# Shaping a minibinder against transcription initiation factor IIB

A lone tyrosine is the only aromatic residue in this site on transcription initiation factor IIB from Natrialbaceae. Around it lies a largely helical surface that mixes charged and polar side chains with a few aliphatic ones.

Target sequence: MNTELELPIPVPRPQNVLPRLATTLEVPNEVRYRALEVADLAEKTRITIGRHPHGVAAACLYIAAQELGQQLTQRVIADVAGISATTLRTHRTVLLEALNDREVEH

Starting minibinder, 86 residues: SERVRRLYERLAEEDDPDAKITLAMLLLNHAKRPFREAGYLDQLRRLLRAARSMLRRGEASEGEMEAFVRDFRRAYRAAMEALRRQ

Co-folded model of the target and the binder:
């Protein structure tokens, strides 16, 4: 259990991490805004619970970049986010499956 | 929509097998319920599942991924054309 008297430092959410990654990766604003939109949709499906926020943010950026035709390699994004390429691919797949299956109740 | 058309055309041009899967999953995400031919949606899902499985196992040759892209785009286009006739 957390102590009640520690500084209330909130756990970073993907949408808090994403702008810094987008700036470092020098993606166009259109990609950044779309990635934030993907992150918001993902949060609504609750699939981000318990997942590394940098991994989720990286996957949102990758998905947005692919959608909008910006060439961005998985290795570059993973490196900037401090995760493995495998972790990036896992989060990408989870996000896309959730978005594709949002009509199906669990 | 313009996003769907762009993704559809980009899928044919993409060389990276993992990016092919991503683009196909994005196209499937844009599939509308009025894809009234159940066979089209089921076929798209089967093609995607098979391609993902091969790639995950490291068994996807370049030719197999190209065949996947060709078959997926053909089925997707047929569904889009059926939708336009409504």
């Amino acid at each position: 259990m957390n102590t009640e008297l520690e500084l209330p430092i909130p756990v970073p959410r993907p949408q808090n991490v994403l702008p810094r990654l987008a700036t470092t990766l020098e993606v166009p604003n259109e990609v950044r805004y779309r990635a934030l939109e993907v992150a918001d949709l993902a949060e609504k499906t609750r699939i981000t619970i318990g997942r590394h926020p940098h991994g989720v943010a990286a996957a949102c950026l990758y998905i947005a970049a692919q959608e909008l035709g910006q060439q961005l390699t998985q290795r570059v994004i993973a490196d900037v986010a401090g995760i493995s390429a495998t972790t990036l691919r896992t989060h990408r797949t989870v996000l896309l499956e959730a978005l594709n299956d949002r009509e199906v109740e669990h | 929509s313009e996003r769907v058309r762009r993704l559809y055309e980009r899928l044919a041009e993409e060389d990276d097998p993992d990016a092919k899967i991503t683009l196909a999953m994005l196209l499937l995400n844009h599939a509308k319920r009025p894809f009234r031919e159940a066979g089209y949606l089921d076929q798209l899902r089967r093609l995607l599942r098979a391609a993902r499985s091969m790639l995950r196992r490291g068994e996807a040759s370049e030719g197999e991924m190209e065949a996947f892209v060709r078959d997926f785009r053909r089925a997707y286009r047929a569904a889009m054309e059926a939708l336009r006739r409504q």

Every structure and outcome here is a computational prediction, and nothing is measured at the bench.

Binder helix 2 starts out lying across the target's Tyr62, Gln66, Arg92 and Leu96. Helix 1 meets the target around Glu67, and helix 3 reaches its Glu97. All mutations are in the binder, and each variant is compared with the parent sequence, meaning the best design up to that point.

## Helices 1 and 2 and their connecting loop

Problem: How does combining Leu7Glu, Met25Ile and Leu28Ile affect the binder?

Solution: The variant is predicted to underperform the parent sequence, and has no reliable placement on the target. In the parent, Leu7 of helix 1 rests against the target's Glu67. On helix 2, Met25 covers target Leu96 and Glu97, while Leu28 grazes Asn100. Charge repulsion at position 7 or altered packing on helix 2 could be responsible, but the effects cannot be separated.

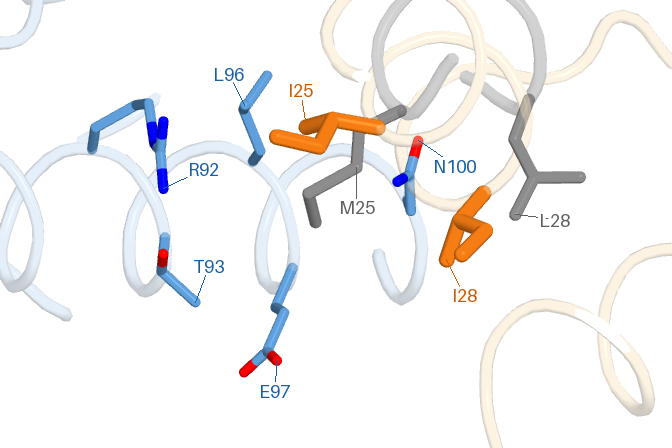
Met25Ile and Leu28Ile laid onto the parent's pose near target Leu96, Glu97 and Asn100, with old side chains gray, new ones orange and target residues blue. Only one of the repeated predictions is pictured each time, with dashes for its possible hydrogen bonds; the text follows the consensus of the predictions, so the two can differ.

Problem: How does the loop mutation Glu14Ser fare?

Solution: It fares worse in the prediction. Glu14 only brushes the target's Gln66, yet the serine variant has no dependable pose. So faint a contact does not explain the result.

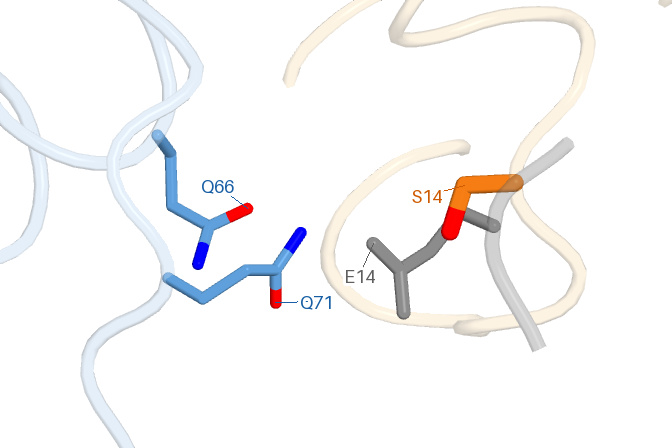
Glu14Ser laid onto the parent's pose, with target Gln66 and Gln71.

Problem: After Arg6His in helix 1, how does binding compare?

Solution: Predicted binding is comparable. Arg6 hydrogen-bonds to the backbone of target Glu67 and leans on Leu68, whereas histidine only skims Gln66 through Gly69. That hydrogen bond appears dispensable, though the parent sequence stays.

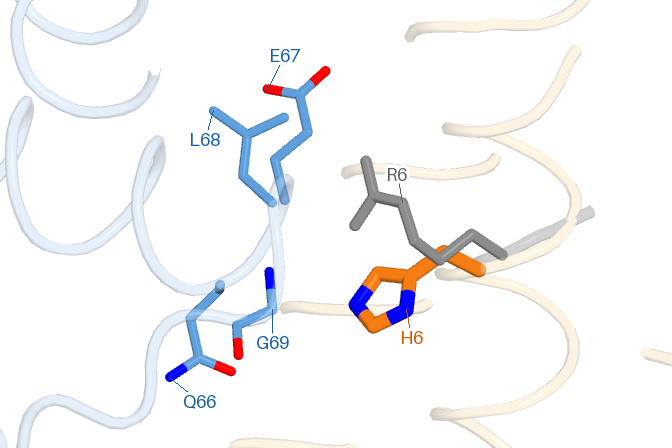
Arg6His beside target Gln66, Glu67, Leu68 and Gly69.

## Helix 3 and the edges of the site

Problem: Does Arg52Ala in helix 3 improve recognition of the target?

Solution: No, predicted recognition worsens. Arg52 forms a salt bridge with the target's Glu97. Alanine has neither the reach nor the charge for this, which may be why the variant cannot be placed with confidence.

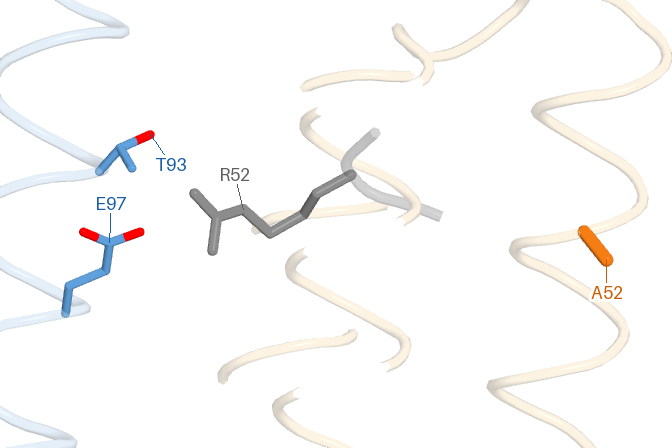
Arg52Ala laid onto the parent's pose, facing target Thr93 and Glu97.

Problem: What is the joint effect of Arg3Tyr, Arg10Ile and Ala19Leu?

Solution: The variant probably underperforms the parent sequence, and its pose is uncertain. In the parent's helix 1, Arg3 pairs with target Glu67 while lying near the like-charged Arg34, and Arg10 hydrogen-bonds to Gln66 and packs against Gly69. Ala19, on helix 2, barely reaches target Tyr62 and Gln66. Lost polar contacts or added bulk might matter, but no single mutation can be blamed.

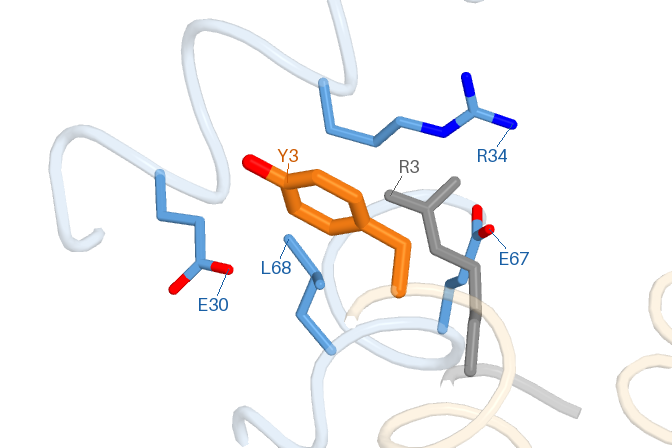
Arg3Tyr laid onto the parent's pose, near target Arg34, Glu67 and Leu68.

Problem: How does Arg52Tyr fare?

Solution: It is predicted to fare worse, with no settled position on the target. Tyrosine offers size and a hydroxyl group but cannot form the salt bridge to target Glu97. Together with alanine, this suggests that bulk cannot replace the positive charge.

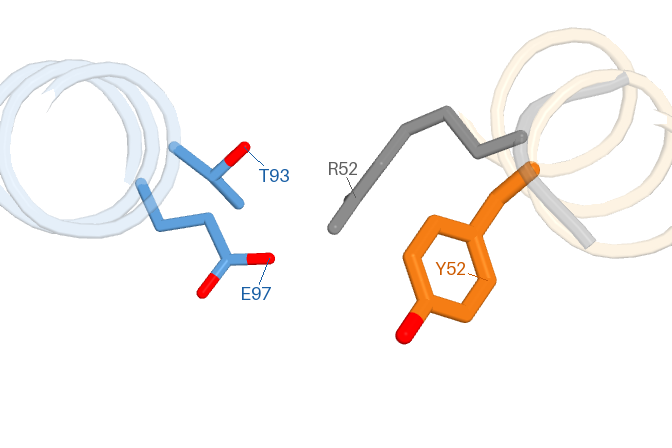
Arg52Tyr laid onto the parent's pose, with target Thr93 and Glu97.

Problem: Following Asn29Leu in helix 2, how well does the variant bind?

Solution: It is expected to bind worse than the parent sequence. Asn29 lies against target Leu99, and its backbone hydrogen-bonds to Asn100. Leucine could in principle do both, yet no trustworthy pose emerges. This partly polar edge may disfavor a purely hydrophobic side chain.

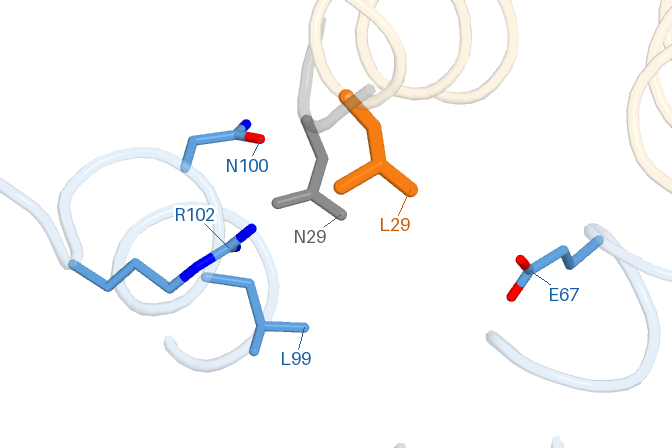
Asn29Leu laid onto the parent's pose, near target Leu99 and Asn100.

## The loop and the middle of helix 2

Problem: Does Glu14Thr in the loop improve recognition?

Solution: Yes, predicted recognition improves, and this variant becomes the parent sequence. Thr14 makes no lasting contact where glutamate brushed target Gln66, and binder Met25 loses its packing against target Glu97. These contacts do not explain the gain. Since serine does worse here, threonine's branched shape may suit the loop.

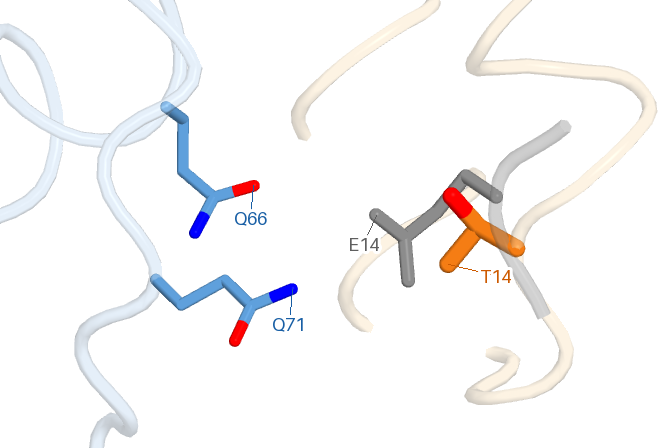
Glu14Thr with target Gln66 and Gln71.

Problem: What does Thr22Ser in helix 2 do to the binder?

Solution: The variant is predicted to underperform by a wide margin and has no convincing pose. Thr22 nestles among the target's Tyr62, Gln66 and Arg92 and hydrogen-bonds to that arginine. Serine keeps the hydroxyl but lacks the methyl group, so filling this space probably matters greatly.

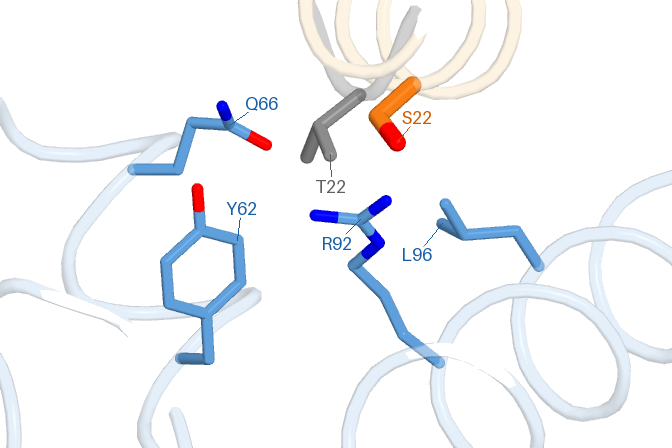
Thr22Ser among target Tyr62, Gln66, Arg92 and Leu96.

## Around the target's Glu67 and Leu96

Problem: How does Arg3Asp in helix 1 fare?

Solution: The prediction is that it fares worse. Arg3 packs against target Glu67, while aspartate keeps no regular contact, plausibly because the two acids repel. New packing between binder Lys32 and target Glu103 does not compensate.

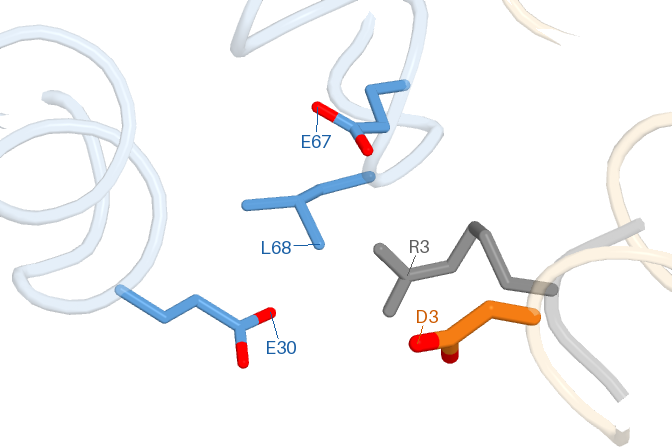
Arg3Asp near target Glu30, Glu67 and Leu68.

Problem: How does binding compare after Met25Arg in helix 2?

Solution: Modelled binding is worse. Met25 covers target Thr93 and Leu96, and arginine retains only Leu96. Binder Leu26 also comes away from target Gln66, and binder His30 loses its hydrogen bond to Glu67. A charged group on this hydrophobic patch may disturb how the helix sits.

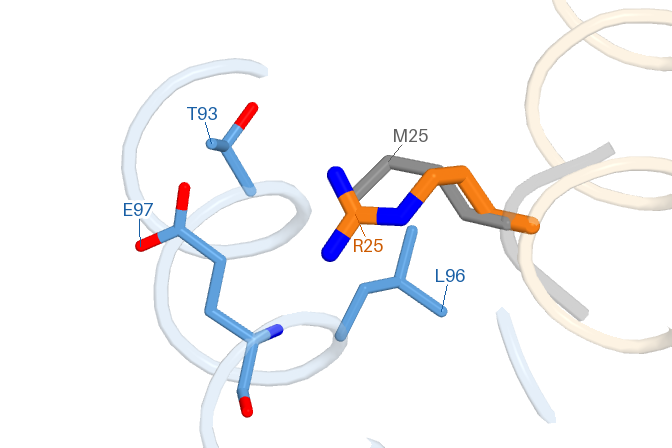
Met25Arg against target Thr93, Leu96 and Glu97.

Problem: Does Ala19Met in helix 2 improve recognition?

Solution: No, predicted recognition is essentially unchanged. Alanine grazes target Tyr62, and methionine only grazes Tyr62 and Gln66. Binder Met25 and Arg52 gain packing on target Glu97, but Thr22 loses it on Tyr62 and Gln66. The changes may cancel, and the mutation is not kept.

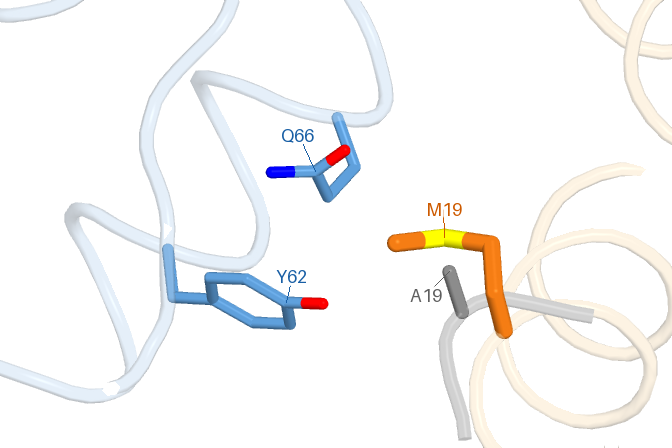
Ala19Met beside target Tyr62 and Gln66.

## Along helix 1 and across to helix 3

Problem: How does Arg3Val affect the binder?

Solution: It probably matches the parent sequence, which stays in place. Arginine's packing against target Glu67 dwindles to a light touch with valine. Position 3 thus seems not to need a positive charge, although the negative aspartate is unfavorable.

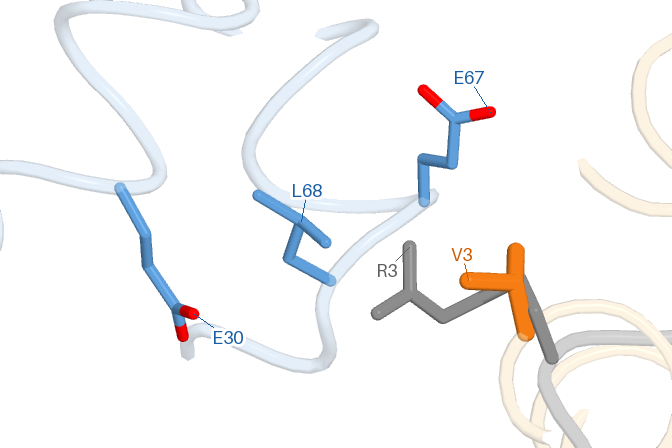
Arg3Val near target Glu30, Glu67 and Leu68.

Problem: How does Ala12Val in helix 1 fare?

Solution: It fares far better in the prediction and becomes the parent sequence. Neither side chain has a steady contact with the target. Elsewhere, binder Met25 gains packing on target Asn100, His30 on Glu67 and Lys32 on Glu103, while binder Arg3 loses its packing on Glu67. The effect looks indirect: valine may adjust the binder's own packing and so the seating of helix 2.

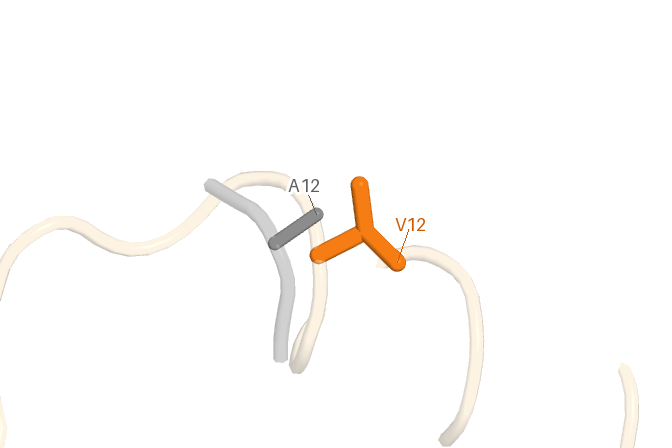
Ala12Val, with no target residue close enough to be drawn.

Problem: Following Arg52Asp in helix 3, how does the variant bind?

Solution: It is predicted to bind far worse. In the current parent, Arg52 pairs with target Asp101. Aspartate instead forms a salt bridge with target Arg92 and a hydrogen bond with Thr93, while the packing just gained by binder Met25, His30 and Lys32 disappears. The reversed charge seems to shift the binder away from the acidic patch, so a new salt bridge need not mean a better interface.

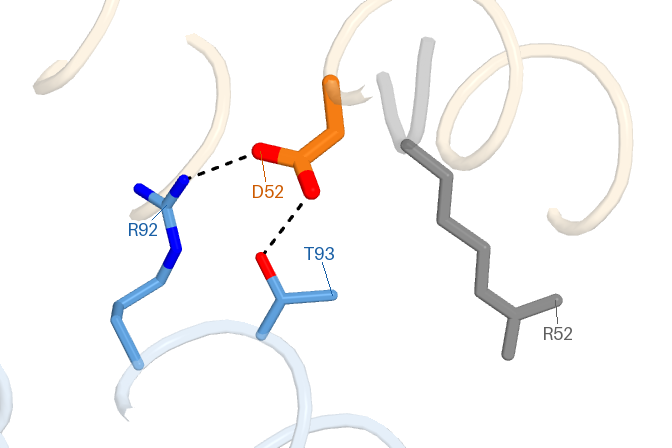
Arg52Asp with target Arg92 and Thr93, the old binder laid onto the new pose.

Problem: Does Arg10Gln in helix 1 improve recognition?

Solution: No, computed recognition stays about level, and the parent sequence is retained. Arg10 hydrogen-bonds to the backbone of target Gln66 and Glu67 and rests on Gly69. Glutamine keeps only the bond to Gln66, suggesting that a neutral donor suffices.

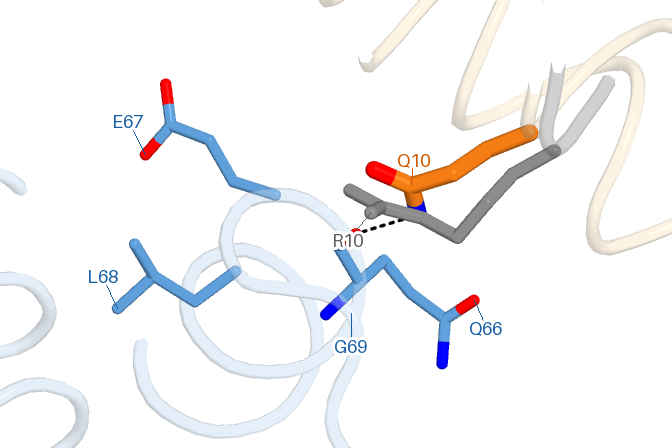
Arg10Gln beside target Gln66, Glu67, Leu68 and Gly69.

Problem: What is the effect of Arg52Met?

Solution: The variant probably underperforms the parent sequence. Methionine packs against target Glu97 but gives up the salt bridge to Asp101, and binder Leu55 loses contact with target Thr93. Even a long, flexible replacement falls short, again pointing to arginine's charge.

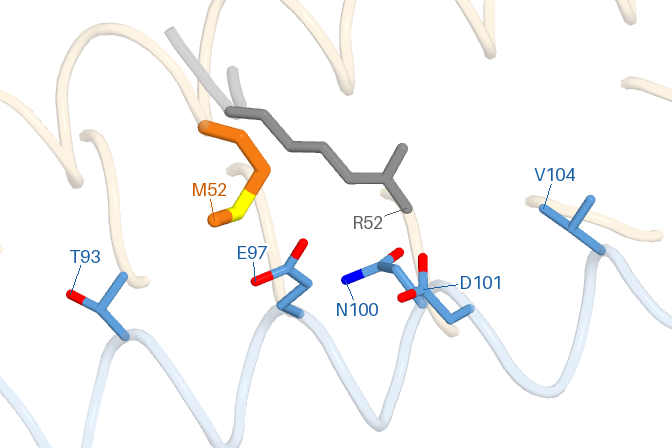
Arg52Met near target Thr93, Glu97 and Asp101.

## Helix 2 and the start of helix 1

Problem: How do Arg3Met, Arg5Glu and Asn29Lys fare together?

Solution: They are predicted to fare better, and all three enter the parent sequence. In helix 1, position 3 skims target Glu67 and Leu68 both before and after, and position 5 makes no steady contact either way. Lys29 keeps the backbone hydrogen bond to target Asn100 and adds packing on Leu99, despite approaching the like-charged Arg34. Lysine's long stem and polar tip may suit this edge where leucine does not, but its contribution is not isolated.

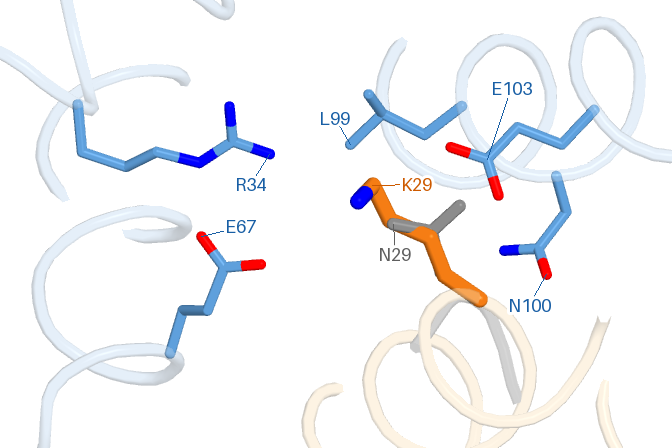
Asn29Lys near target Arg34, Leu99 and Asn100.

Problem: How does binding compare with Thr22Ile, Lys32Glu and Arg36Glu, all in helix 2?

Solution: Predicted binding is comparable, so the parent sequence stands. Ile22 keeps threonine's packing on target Tyr62, Gln66, Arg92 and Leu96 without the hydrogen bond to Arg92. Glu32 trades lysine's contacts with target Asn100, Glu103 and Val104 for a salt bridge to Arg102, and Glu36 loses arginine's faint touch on Glu103.

Elsewhere, binder Asp18 gains a hydrogen bond to target Tyr62, and Lys29 and Arg52 gain them to the target's backbone. Lys29 no longer crowds target Arg34, but binder Leu23 and Leu26 leave Gln66. Set beside serine, isoleucine suggests that filling position 22 matters more than its hydroxyl, although the accompanying mutations could mask a cost.

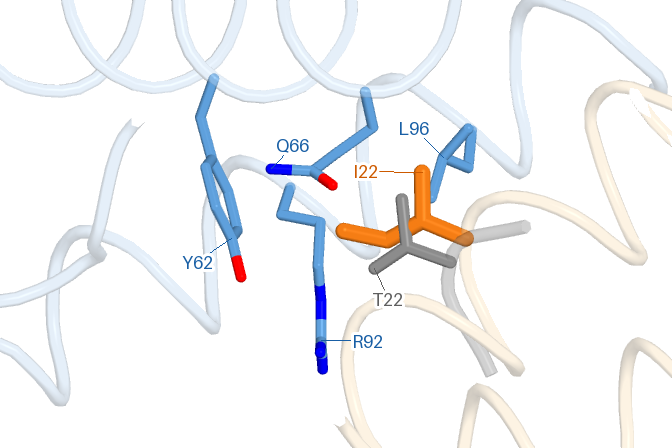
Thr22Ile among target Tyr62, Gln66, Arg92 and Leu96.

## The whole interface

The best design carries Arg3Met, Arg5Glu, Ala12Val, Glu14Thr and Asn29Lys. It is predicted to bind far better than the starting design, with a confidently modelled interface.

Final sequence: SEMVERLYERLVETDDPDAKITLAMLLLKHAKRPFREAGYLDQLRRLLRAARSMLRRGEASEGEMEAFVRDFRRAYRAAMEALRRQ

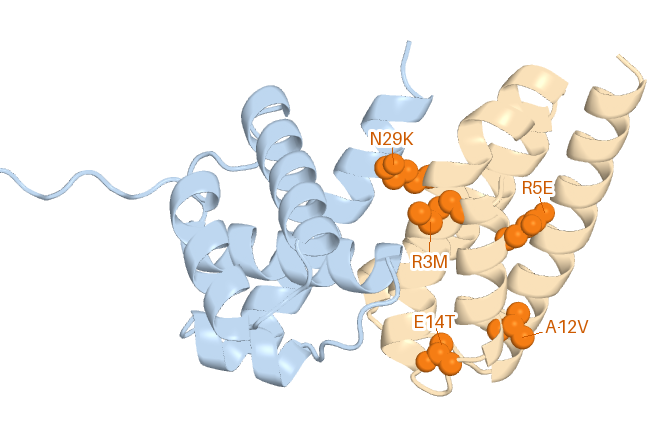
The final complex, with the target pale blue, the binder pale orange and side chains that differ from the start shown as orange spheres.

The predictions favor a snugly packed helix 2. Binder position 22 suits a branched side chain such as threonine against target Tyr62, Gln66, Arg92 and Leu96, and position 25 suits methionine over Leu96. Binder Leu23 and Leu26 extend this packing, and Asp18 pairs with target Arg92, though these three are never varied. Lysine at position 29 reaches target Leu99 in the best design.

On helix 3, the predictions favor arginine at position 52, facing the target's acidic Glu97 and Asp101. Helix 1 is more forgiving, accepting valine at 3, histidine at 6 or glutamine at 10. Val12 and Thr14 are favored without steadily touching the target, so residues that may shape the binder itself deserve attention too.

The predictions argue against serine at binder positions 14 and 22, arginine at 25, leucine at 29, aspartate at 3, and a neutral or, especially, acidic side chain at 52.